Minibinder edits against a DUF2922 family protein from Selenomonas sp.

A phenylalanine on a target loop stood out in this site, because both interface helices of the starting 92-residue minibinder leaned against it. The target was a DUF2922 family protein from Selenomonas sp. All structures and outcomes here were computed, and none was measured in an experiment.

Target sequence: MKTTLIIVLNLANGKTKDLSISALRADLTAEEVEKAVSKIVSTKFFLIDNAEVTGCKKAFFRTVEEKAILA

Starting binder: SEERLYEALAALASIVRALFPNVRVEFAREGEDVVVVDQDENGNLRFRRRPLKKKDKLKNGFLMRLVDDDGEREADGDLIFLARQMLKRLDQ

Folding the sequences together gives this model.
Amino acid sequence: MKTTLIIVLNLANGKTKDLSISALRADLTAEEVEKAVSKIVSTKFFLIDNAEVTGCKKAFFRTVEEKAILA
Amino acid sequence: SEERLYEALAALASIVRALFPNVRVEFAREGEDVVVVDQDENGNLRFRRRPLKKKDKLKNGFLMRLVDDDGEREADGDLIFLARQMLKRLDQ
Repeated sequence: MKTTLIIVLNLANGKTKDLSISALRADLTAEEVEKAVSKIVSTKFFLIDNAEVTGCKKAFFRTVEEKAILA
Repeated sequence: SEERLYEALAALASIVRALFPNVRVEFAREGEDVVVVDQDENGNLRFRRRPLKKKDKLKNGFLMRLVDDDGEREADGDLIFLARQMLKRLDQ
């Protein structure tokens, strides 16, 4: 089972940027994700599509399962 | 601006360790020692250096790796994208 953290960042130009991060922890909390997003915004080191990152629109987990039918 | 580089690496490492607490960040530019960022016993970020080795593969003039305790892991595609945006900003 593979779990991906999707973070949708707001940009100052009115666009968004999706980040896909392979989550390795089953116990990752909303608080930890918010802390990571806060670091992305507050450092001001990231310029995406020539725009500052202004915040997080949403974040969620996407999980993919593969169930074998043939061994 | 070495200080800005270390601030940027600390920011990236803080993001990575919030999501992957057993992972360290390794960064090098061509011809320079590898800067290794992990945590000390108190949970504070720790910066160390190691020599760049022939086996270290630079891509587009730099090395950026996420390395776990049990092995080597290549940087996640979107995490390396963030790292490259950081580097571009530092070179402005």

That residue, target Phe45, lay beside Phe46. Binder helix 1 ran along the target helix bearing Ala36, Lys39 and Ile40, while helix 2 reached from the target strand around Ser20 to the phenylalanine loop. Each design was compared with the parent sequence, meaning the best binder up to that point.

1. Per the model, Gly77Asn probably enhanced recognition of the target. Neither residue at this binder loop position made steady contact, and neighboring Asp78 stopped packing against target Ser20, so the contacts did not explain the gain. Replacing glycine may have restrained the loop. The edit was carried forward.

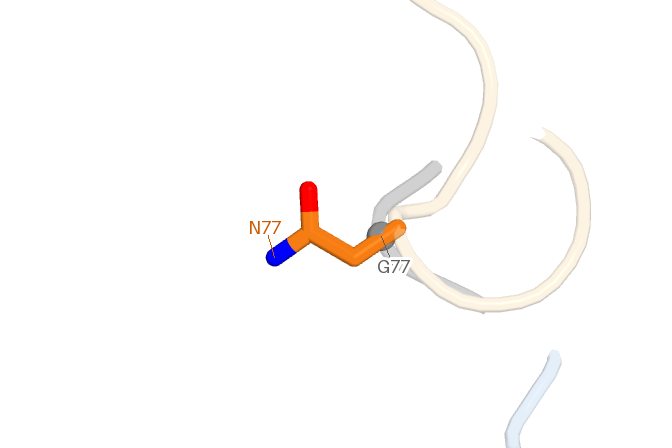
Gly77Asn, with the old residue gray and the new orange; target residues, blue in close-ups, were too distant to be drawn. The close-ups each come from a single predicted structure, whose polar contacts are dashed; some don't hold up in repeat predictions, and the text doesn't count them.

2. Leu90Ile was predicted to be roughly neutral for binding. Both isomers rested against target Phe45 from helix 2, suggesting that this hydrophobic contact tolerated a change in branching. The parent sequence kept leucine.

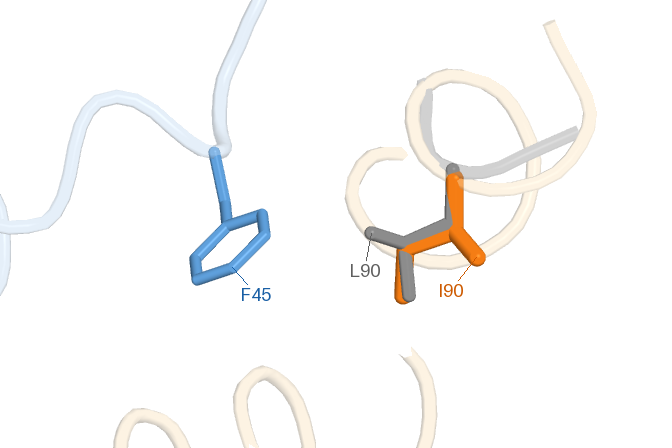
Leu90Ile beside target Phe45.

3. With Phe20Met, affinity was expected to stay about level. In the loop after helix 1, phenylalanine had touched target Ile21 and Leu24, whereas methionine reached only Leu24. The aromatic ring thus appeared dispensable, but the edit was not retained.

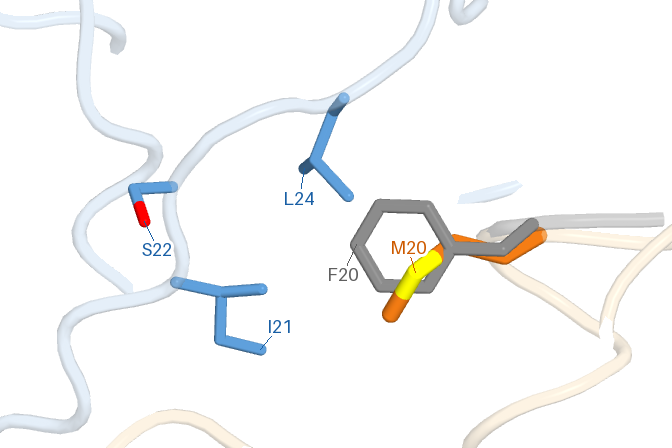
Phe20Met with target Ile21, Ser22 and Leu24.

4. Predicted affinity for the Asp78Glu variant went down. This helix 2 position kept its contact with target Leu19 and its hydrogen bond to the Ser20 backbone, and added packing against Ser20. However, binder Leu19 lost target Leu5, and binder Leu90 lost Phe45. Accommodating an extra methylene at the strand may have shifted the binder. Aspartate stayed.

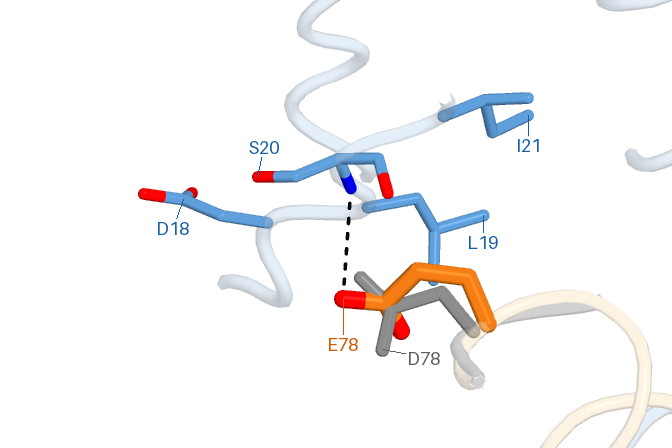
Asp78Glu along the target strand from Asp18 to Ile21.

5. Per the model, Ile15Lys/Arg73His probably impaired recognition severely. No reliable bound arrangement emerged. In helix 1, Ile15 had packed against target Lys39, Ile40 and Phe46, while loop residue Arg73 had no steady contact in the parent sequence. A charge in that largely nonpolar patch was the likelier cause, though the edits were not separated. Both were dropped.

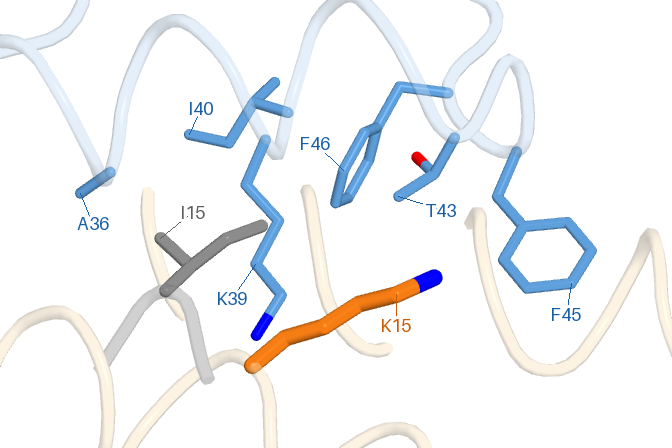
Ile15Lys among target residues including Lys39, Ile40 and Phe46.

6. Leu79Val/Met86Val was computed to be highly unfavorable for binding. These helix 2 residues had respectively grazed target Ile21 and packed against Phe45 and Phe46, and the edited binder could not be placed with confidence. Valine's shorter reach and lower helix propensity may both have mattered. Neither edit was kept.

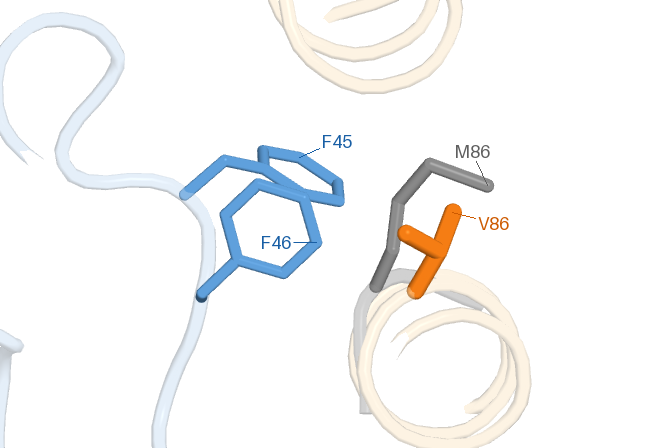
Met86Val beside target Phe45 and Phe46.

7. With Asp78Tyr, affinity was expected to decrease. Aspartate had touched target Leu19 and hydrogen-bonded to the Ser20 backbone, but the tyrosine design gave no dependable complex. Together with the glutamate result, this suggested that a short side chain fitted best against the strand. The parent sequence stood.

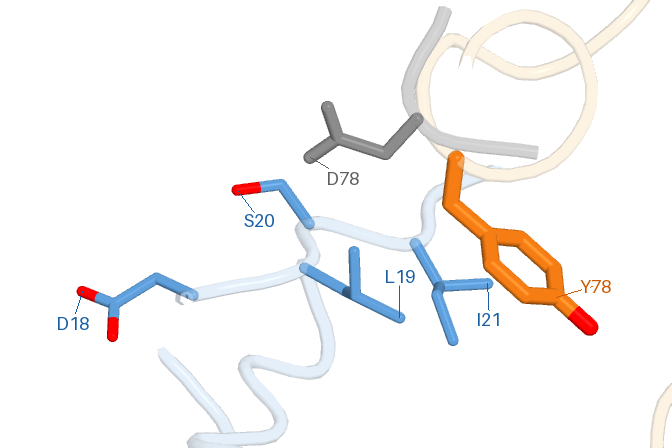
Asp78Tyr with target Asp18, Leu19, Ser20 and Ile21.

8. Predicted affinity for the Ala18Leu/Phe20Gln variant went up sharply. In helix 1, leucine kept alanine's contacts with target Lys35 and Ala36, reached Lys39, and hydrogen-bonded through its backbone to Arg25. In the loop, glutamine kept target Ile21 and traded Leu24 for a hydrogen bond to the Ser22 backbone. Binder Leu19 also gained a backbone-to-backbone hydrogen bond with target Arg25. Fuller packing and better polar pairing plausibly both helped, and the edits were carried forward together.

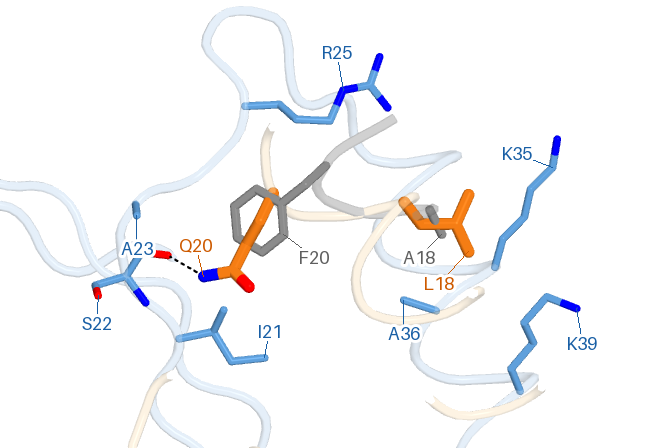
Ala18Leu/Phe20Gln with target residues including Ile21, Ser22, Arg25, Lys35, Ala36 and Lys39.

9. Per the model, Gln85Asn probably weakened recognition greatly. Glutamine in helix 2 had only brushed target Phe45 and Leu47, and asparagine packed against Leu47, so local contacts did not explain the drop. Farther away, binder Ile15 lost target Lys39, and binder Leu18 lost Lys35 and its Arg25 hydrogen bond. Asparagine, a poorer helix former, may have altered the binder's seating. Glutamine stayed.

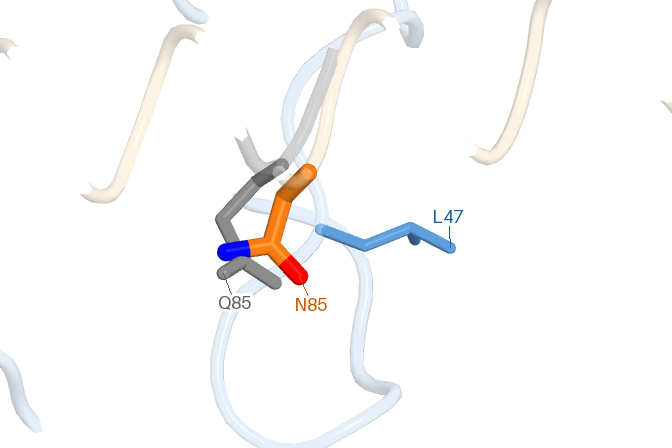
Gln85Asn beside target Leu47.

10. Asp76Thr/Phe81Glu was predicted to be strongly unfavorable for binding. Binder loop residue Asp76 had touched target Ile21 and hydrogen-bonded to the side chain and backbone of Ser22; threonine bonded to the Ser20 backbone instead. In helix 2, Phe81 had covered target Lys17 and Ile48, whereas glutamate found no steady partner, despite its charge complementing the lysine. Either loss could have been responsible, and the pair was discarded.

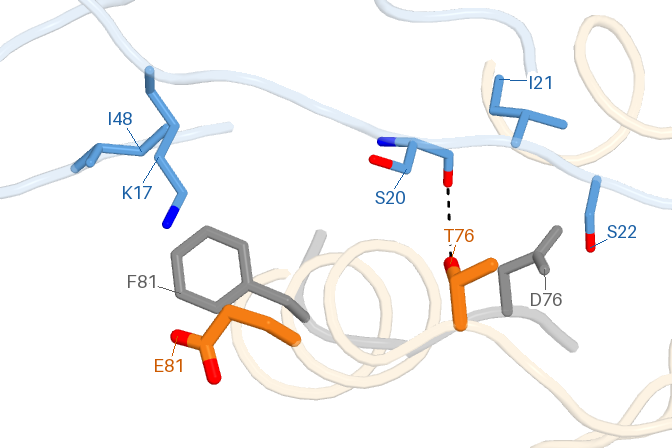
Asp76Thr/Phe81Glu with target Lys17, Ser20, Ile21, Ser22 and Ile48.

11. With Ile15Val, affinity was expected to fall steeply. The smaller helix 1 residue touched target Ile21 in place of Lys39, Ile40 and Phe46. Binder Glu7 also lost target Phe45, and the hydrogen bonds around target Arg25 rearranged. Isoleucine's extra carbon seemed to help seat the whole helix, and the parent sequence was unchanged.

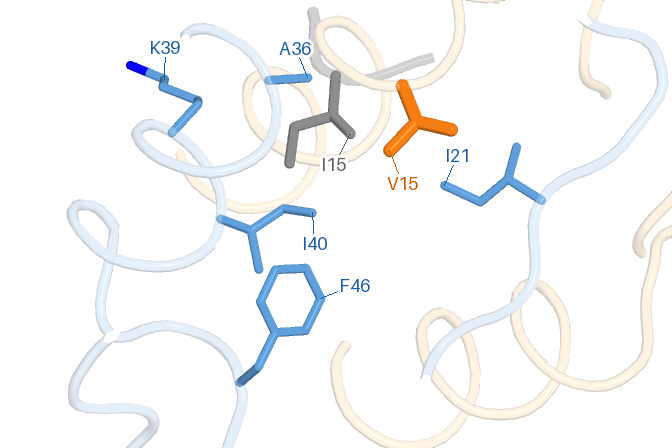
Ile15Val among target Ile21, Ala36, Lys39, Ile40 and Phe46.

12. Predicted affinity for the Glu7Pro/Arg73Asp variant went up. Proline kept the helix 1 contact with target Phe45, which binder Arg4 and Ala11 now joined. Loop position 73 lost target Ala23, and binder Asp76 loosened its hold on Ile21 and Ser22, but binder Asp78 gained a backbone-to-backbone hydrogen bond with Ser20. Better enclosure of the Phe45 ring may have helped, although neither edit was tested alone. Both entered the parent sequence.

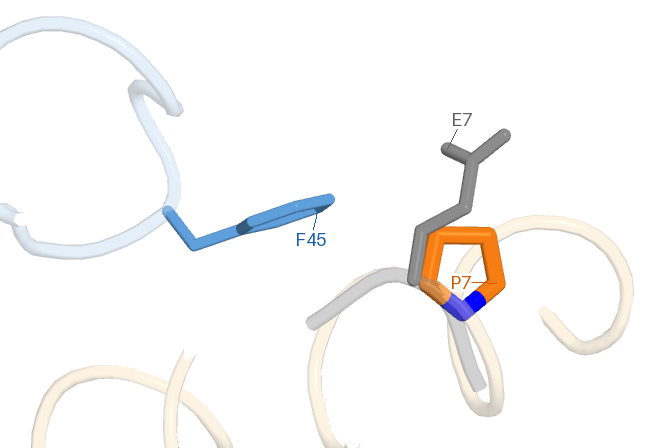
Glu7Pro beside target Phe45.

13. Per the model, Met86Trp/Gln92Arg probably impaired recognition greatly. Methionine in helix 2 had rested on target Phe46; tryptophan instead met Phe45 and Leu47 and hydrogen-bonded to the Phe45 backbone. At the binder's terminus, arginine lost glutamine's faint contact with target Leu47. A bulky ring abandoning Phe46 seemed the likelier cause, though this was not isolated. Neither edit was retained.

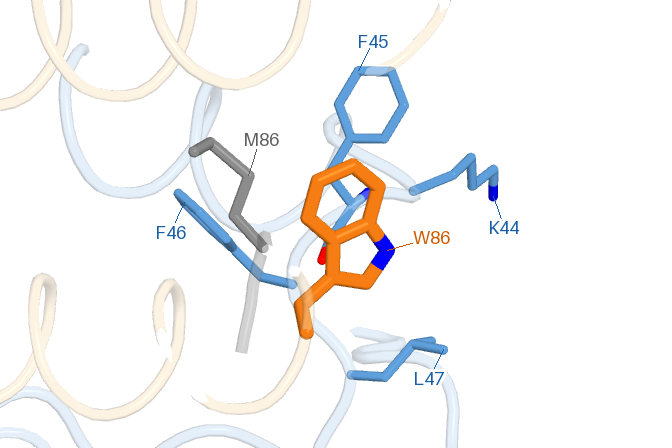
Met86Trp with target Lys44, Phe45, Phe46 and Leu47.

14. Leu82Ala was computed to be very unfavorable for binding. From helix 2, leucine had bridged target Ile40 and Phe46. Alanine touched Phe46 and Ile48 but no longer reached Ile40, and binder Arg17 came close to the like-charged target Arg25. The interface may have shifted around an underfilled hydrophobic center. Leucine stayed.

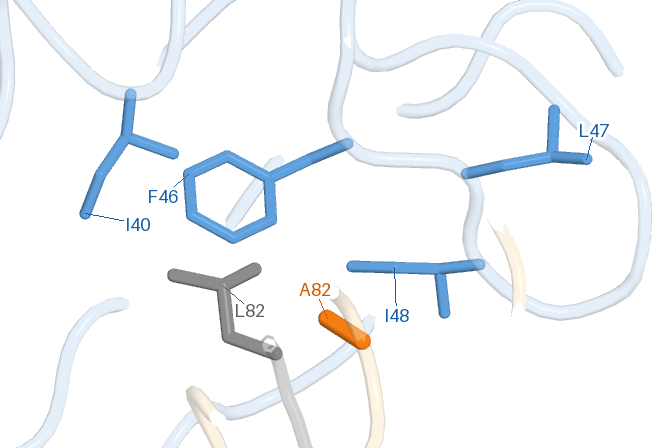
Leu82Ala with target Ile40, Phe46, Leu47 and Ile48.

15. With Arg89Tyr, affinity was expected to decrease. This helix 2 arginine had formed a salt bridge with target Glu52, hydrogen-bonded to the Lys44 backbone, and lain against Phe45 and Leu47. Tyrosine preserved only the Phe45 contact, so aromatic packing apparently could not replace the charge and reach. The edit was set aside.

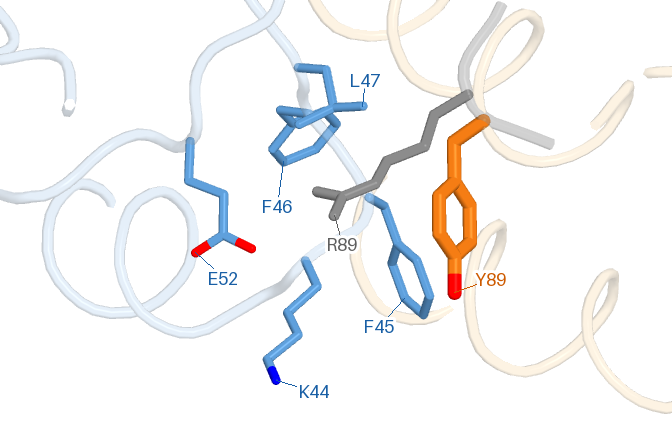
Arg89Tyr with target Lys44 through Leu47 and Glu52.

16. Predicted affinity for the Leu18Phe/Leu82Ile variant went down sharply. In helix 1, phenylalanine left target Lys35 and Lys39 for Leu5, Leu28 and Val33. In helix 2, isoleucine kept target Phe46 but exchanged Ile40 for target Leu19. Binder Ala11 also moved from target Thr43 and Phe45 to Ile40, suggesting that helix 1 had slid. The effects could not be separated, and both edits were dropped.

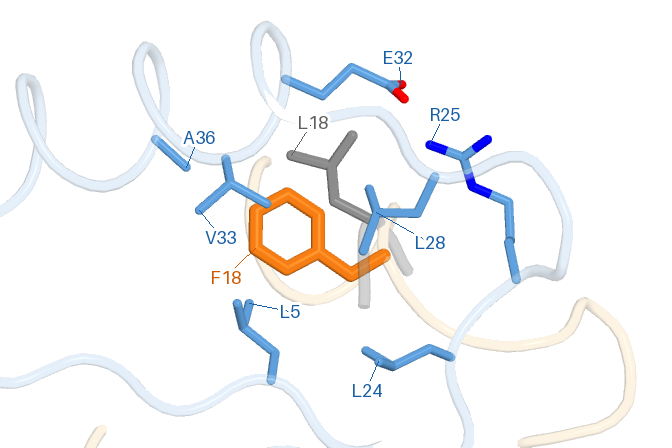
Leu18Phe, with the old binder overlaid on the new pose, among target residues including Leu5, Arg25, Leu28 and Val33.

17. Per the model, Ile15Phe/Leu82Val probably damaged recognition severely. The original residues had converged on target Ile40 and Phe46 from the two helices, and their replacements yielded no trustworthy complex. Enlarging one side chain while shrinking the other apparently failed to preserve the fit. The parent sequence stood.

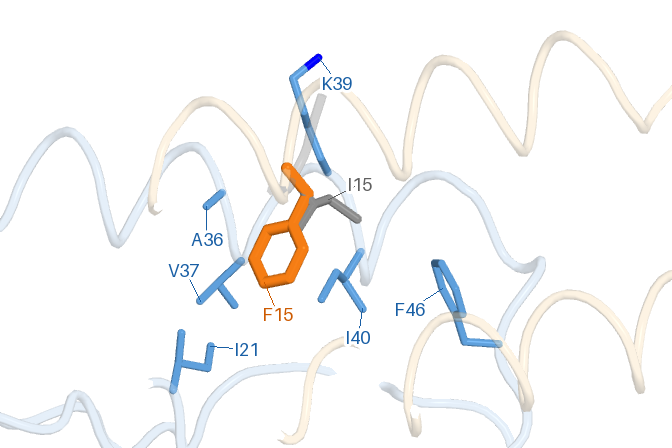
Ile15Phe among target residues including Lys39, Ile40 and Phe46.

18. Ala8Asp/Phe81Ile was predicted to be highly unfavorable for binding. Aspartate in helix 1 still touched target Phe45, but binder Arg4 and Ala11 lost that ring. In helix 2, isoleucine only skimmed target Lys17, Leu19 and Ile48, which phenylalanine had covered. A charge against the ring, reduced coverage, or both could have accounted for the result. Neither edit was kept.

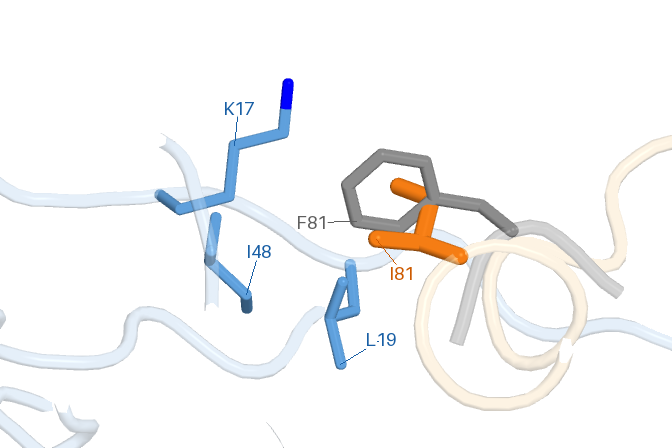
Phe81Ile with target Lys17, Leu19 and Ile48.

19. With Leu82Asp, affinity was expected to drop greatly. This helix 2 position lost target Ile40 and Phe46 without finding another steady partner, and the binder sat differently on the target. A short carboxylate is costly to bury, so the result, like that for alanine, pointed to a need for hydrophobic bulk. Leucine was retained.

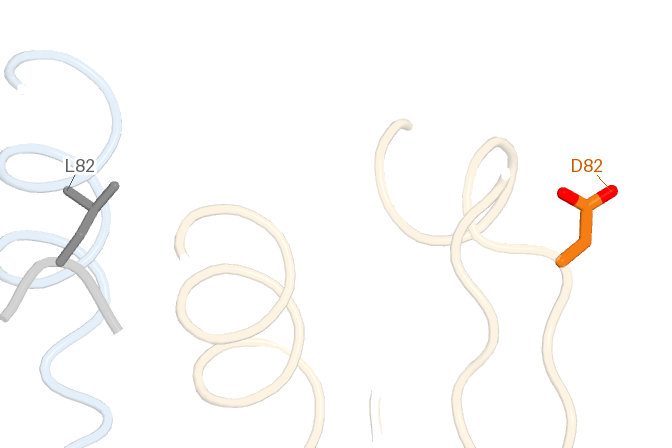
Leu82Asp, with the old binder overlaid on the new pose and no target residue near enough to be drawn.

The best binder overall came from design 12 and carried Glu7Pro/Ala18Leu/Phe20Gln/Arg73Asp/Gly77Asn. It was predicted to bind far better than the starting sequence, and its interface was modelled with confidence.

Final binder: SEERLYPALAALASIVRLLQPNVRVEFAREGEDVVVVDQDENGNLRFRRRPLKKKDKLKNGFLMRLVDDDGEDEADNDLIFLARQMLKRLDQ

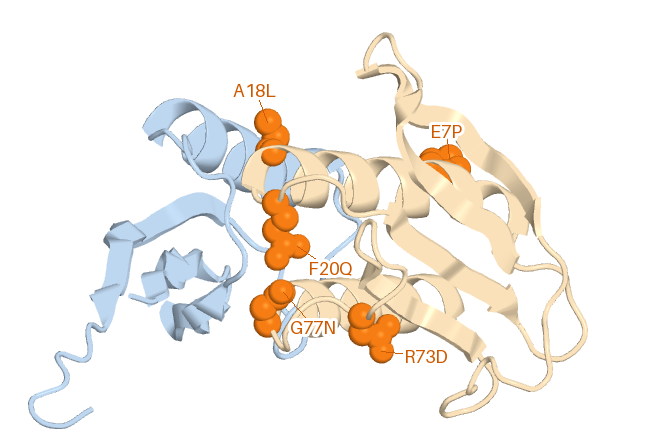
The whole final complex, with the target pale blue, the binder pale orange, and side chains differing from the start as orange spheres.

The predictions favored a closely fitted hydrophobic center, with binder Ile15 and Leu82 on target Ile40 and Phe46. Paired edits suggested also keeping flexible Met86 against target Phe46 and aromatic Phe81 across target Lys17, Leu19 and Ile48. Target Phe45 was surrounded by binder Arg4, compact Pro7, Ala8 and Ala11, and an aliphatic residue at 90, where leucine and isoleucine had performed alike.

Around that center, the predictions favored hydrogen bonds to the target backbone: short binder Asp78 to Ser20, binder Gln20 to Ser22, the binder Leu19 backbone to Arg25, and binder Arg89 to Lys44, backed by its salt bridge to target Glu52. Binder Leu18 covered the target helix, though its predicted benefit was seen only together with Gln20. The model disfavored shrinking binder positions 15 or 82, placing an acid at 82, enlarging 78, shortening Gln85 to asparagine and exchanging Arg89 for tyrosine. Charges at 8, 15 or 81 and bulky rings at 15, 18 or 86 also looked best avoided, although each was tried only alongside another edit.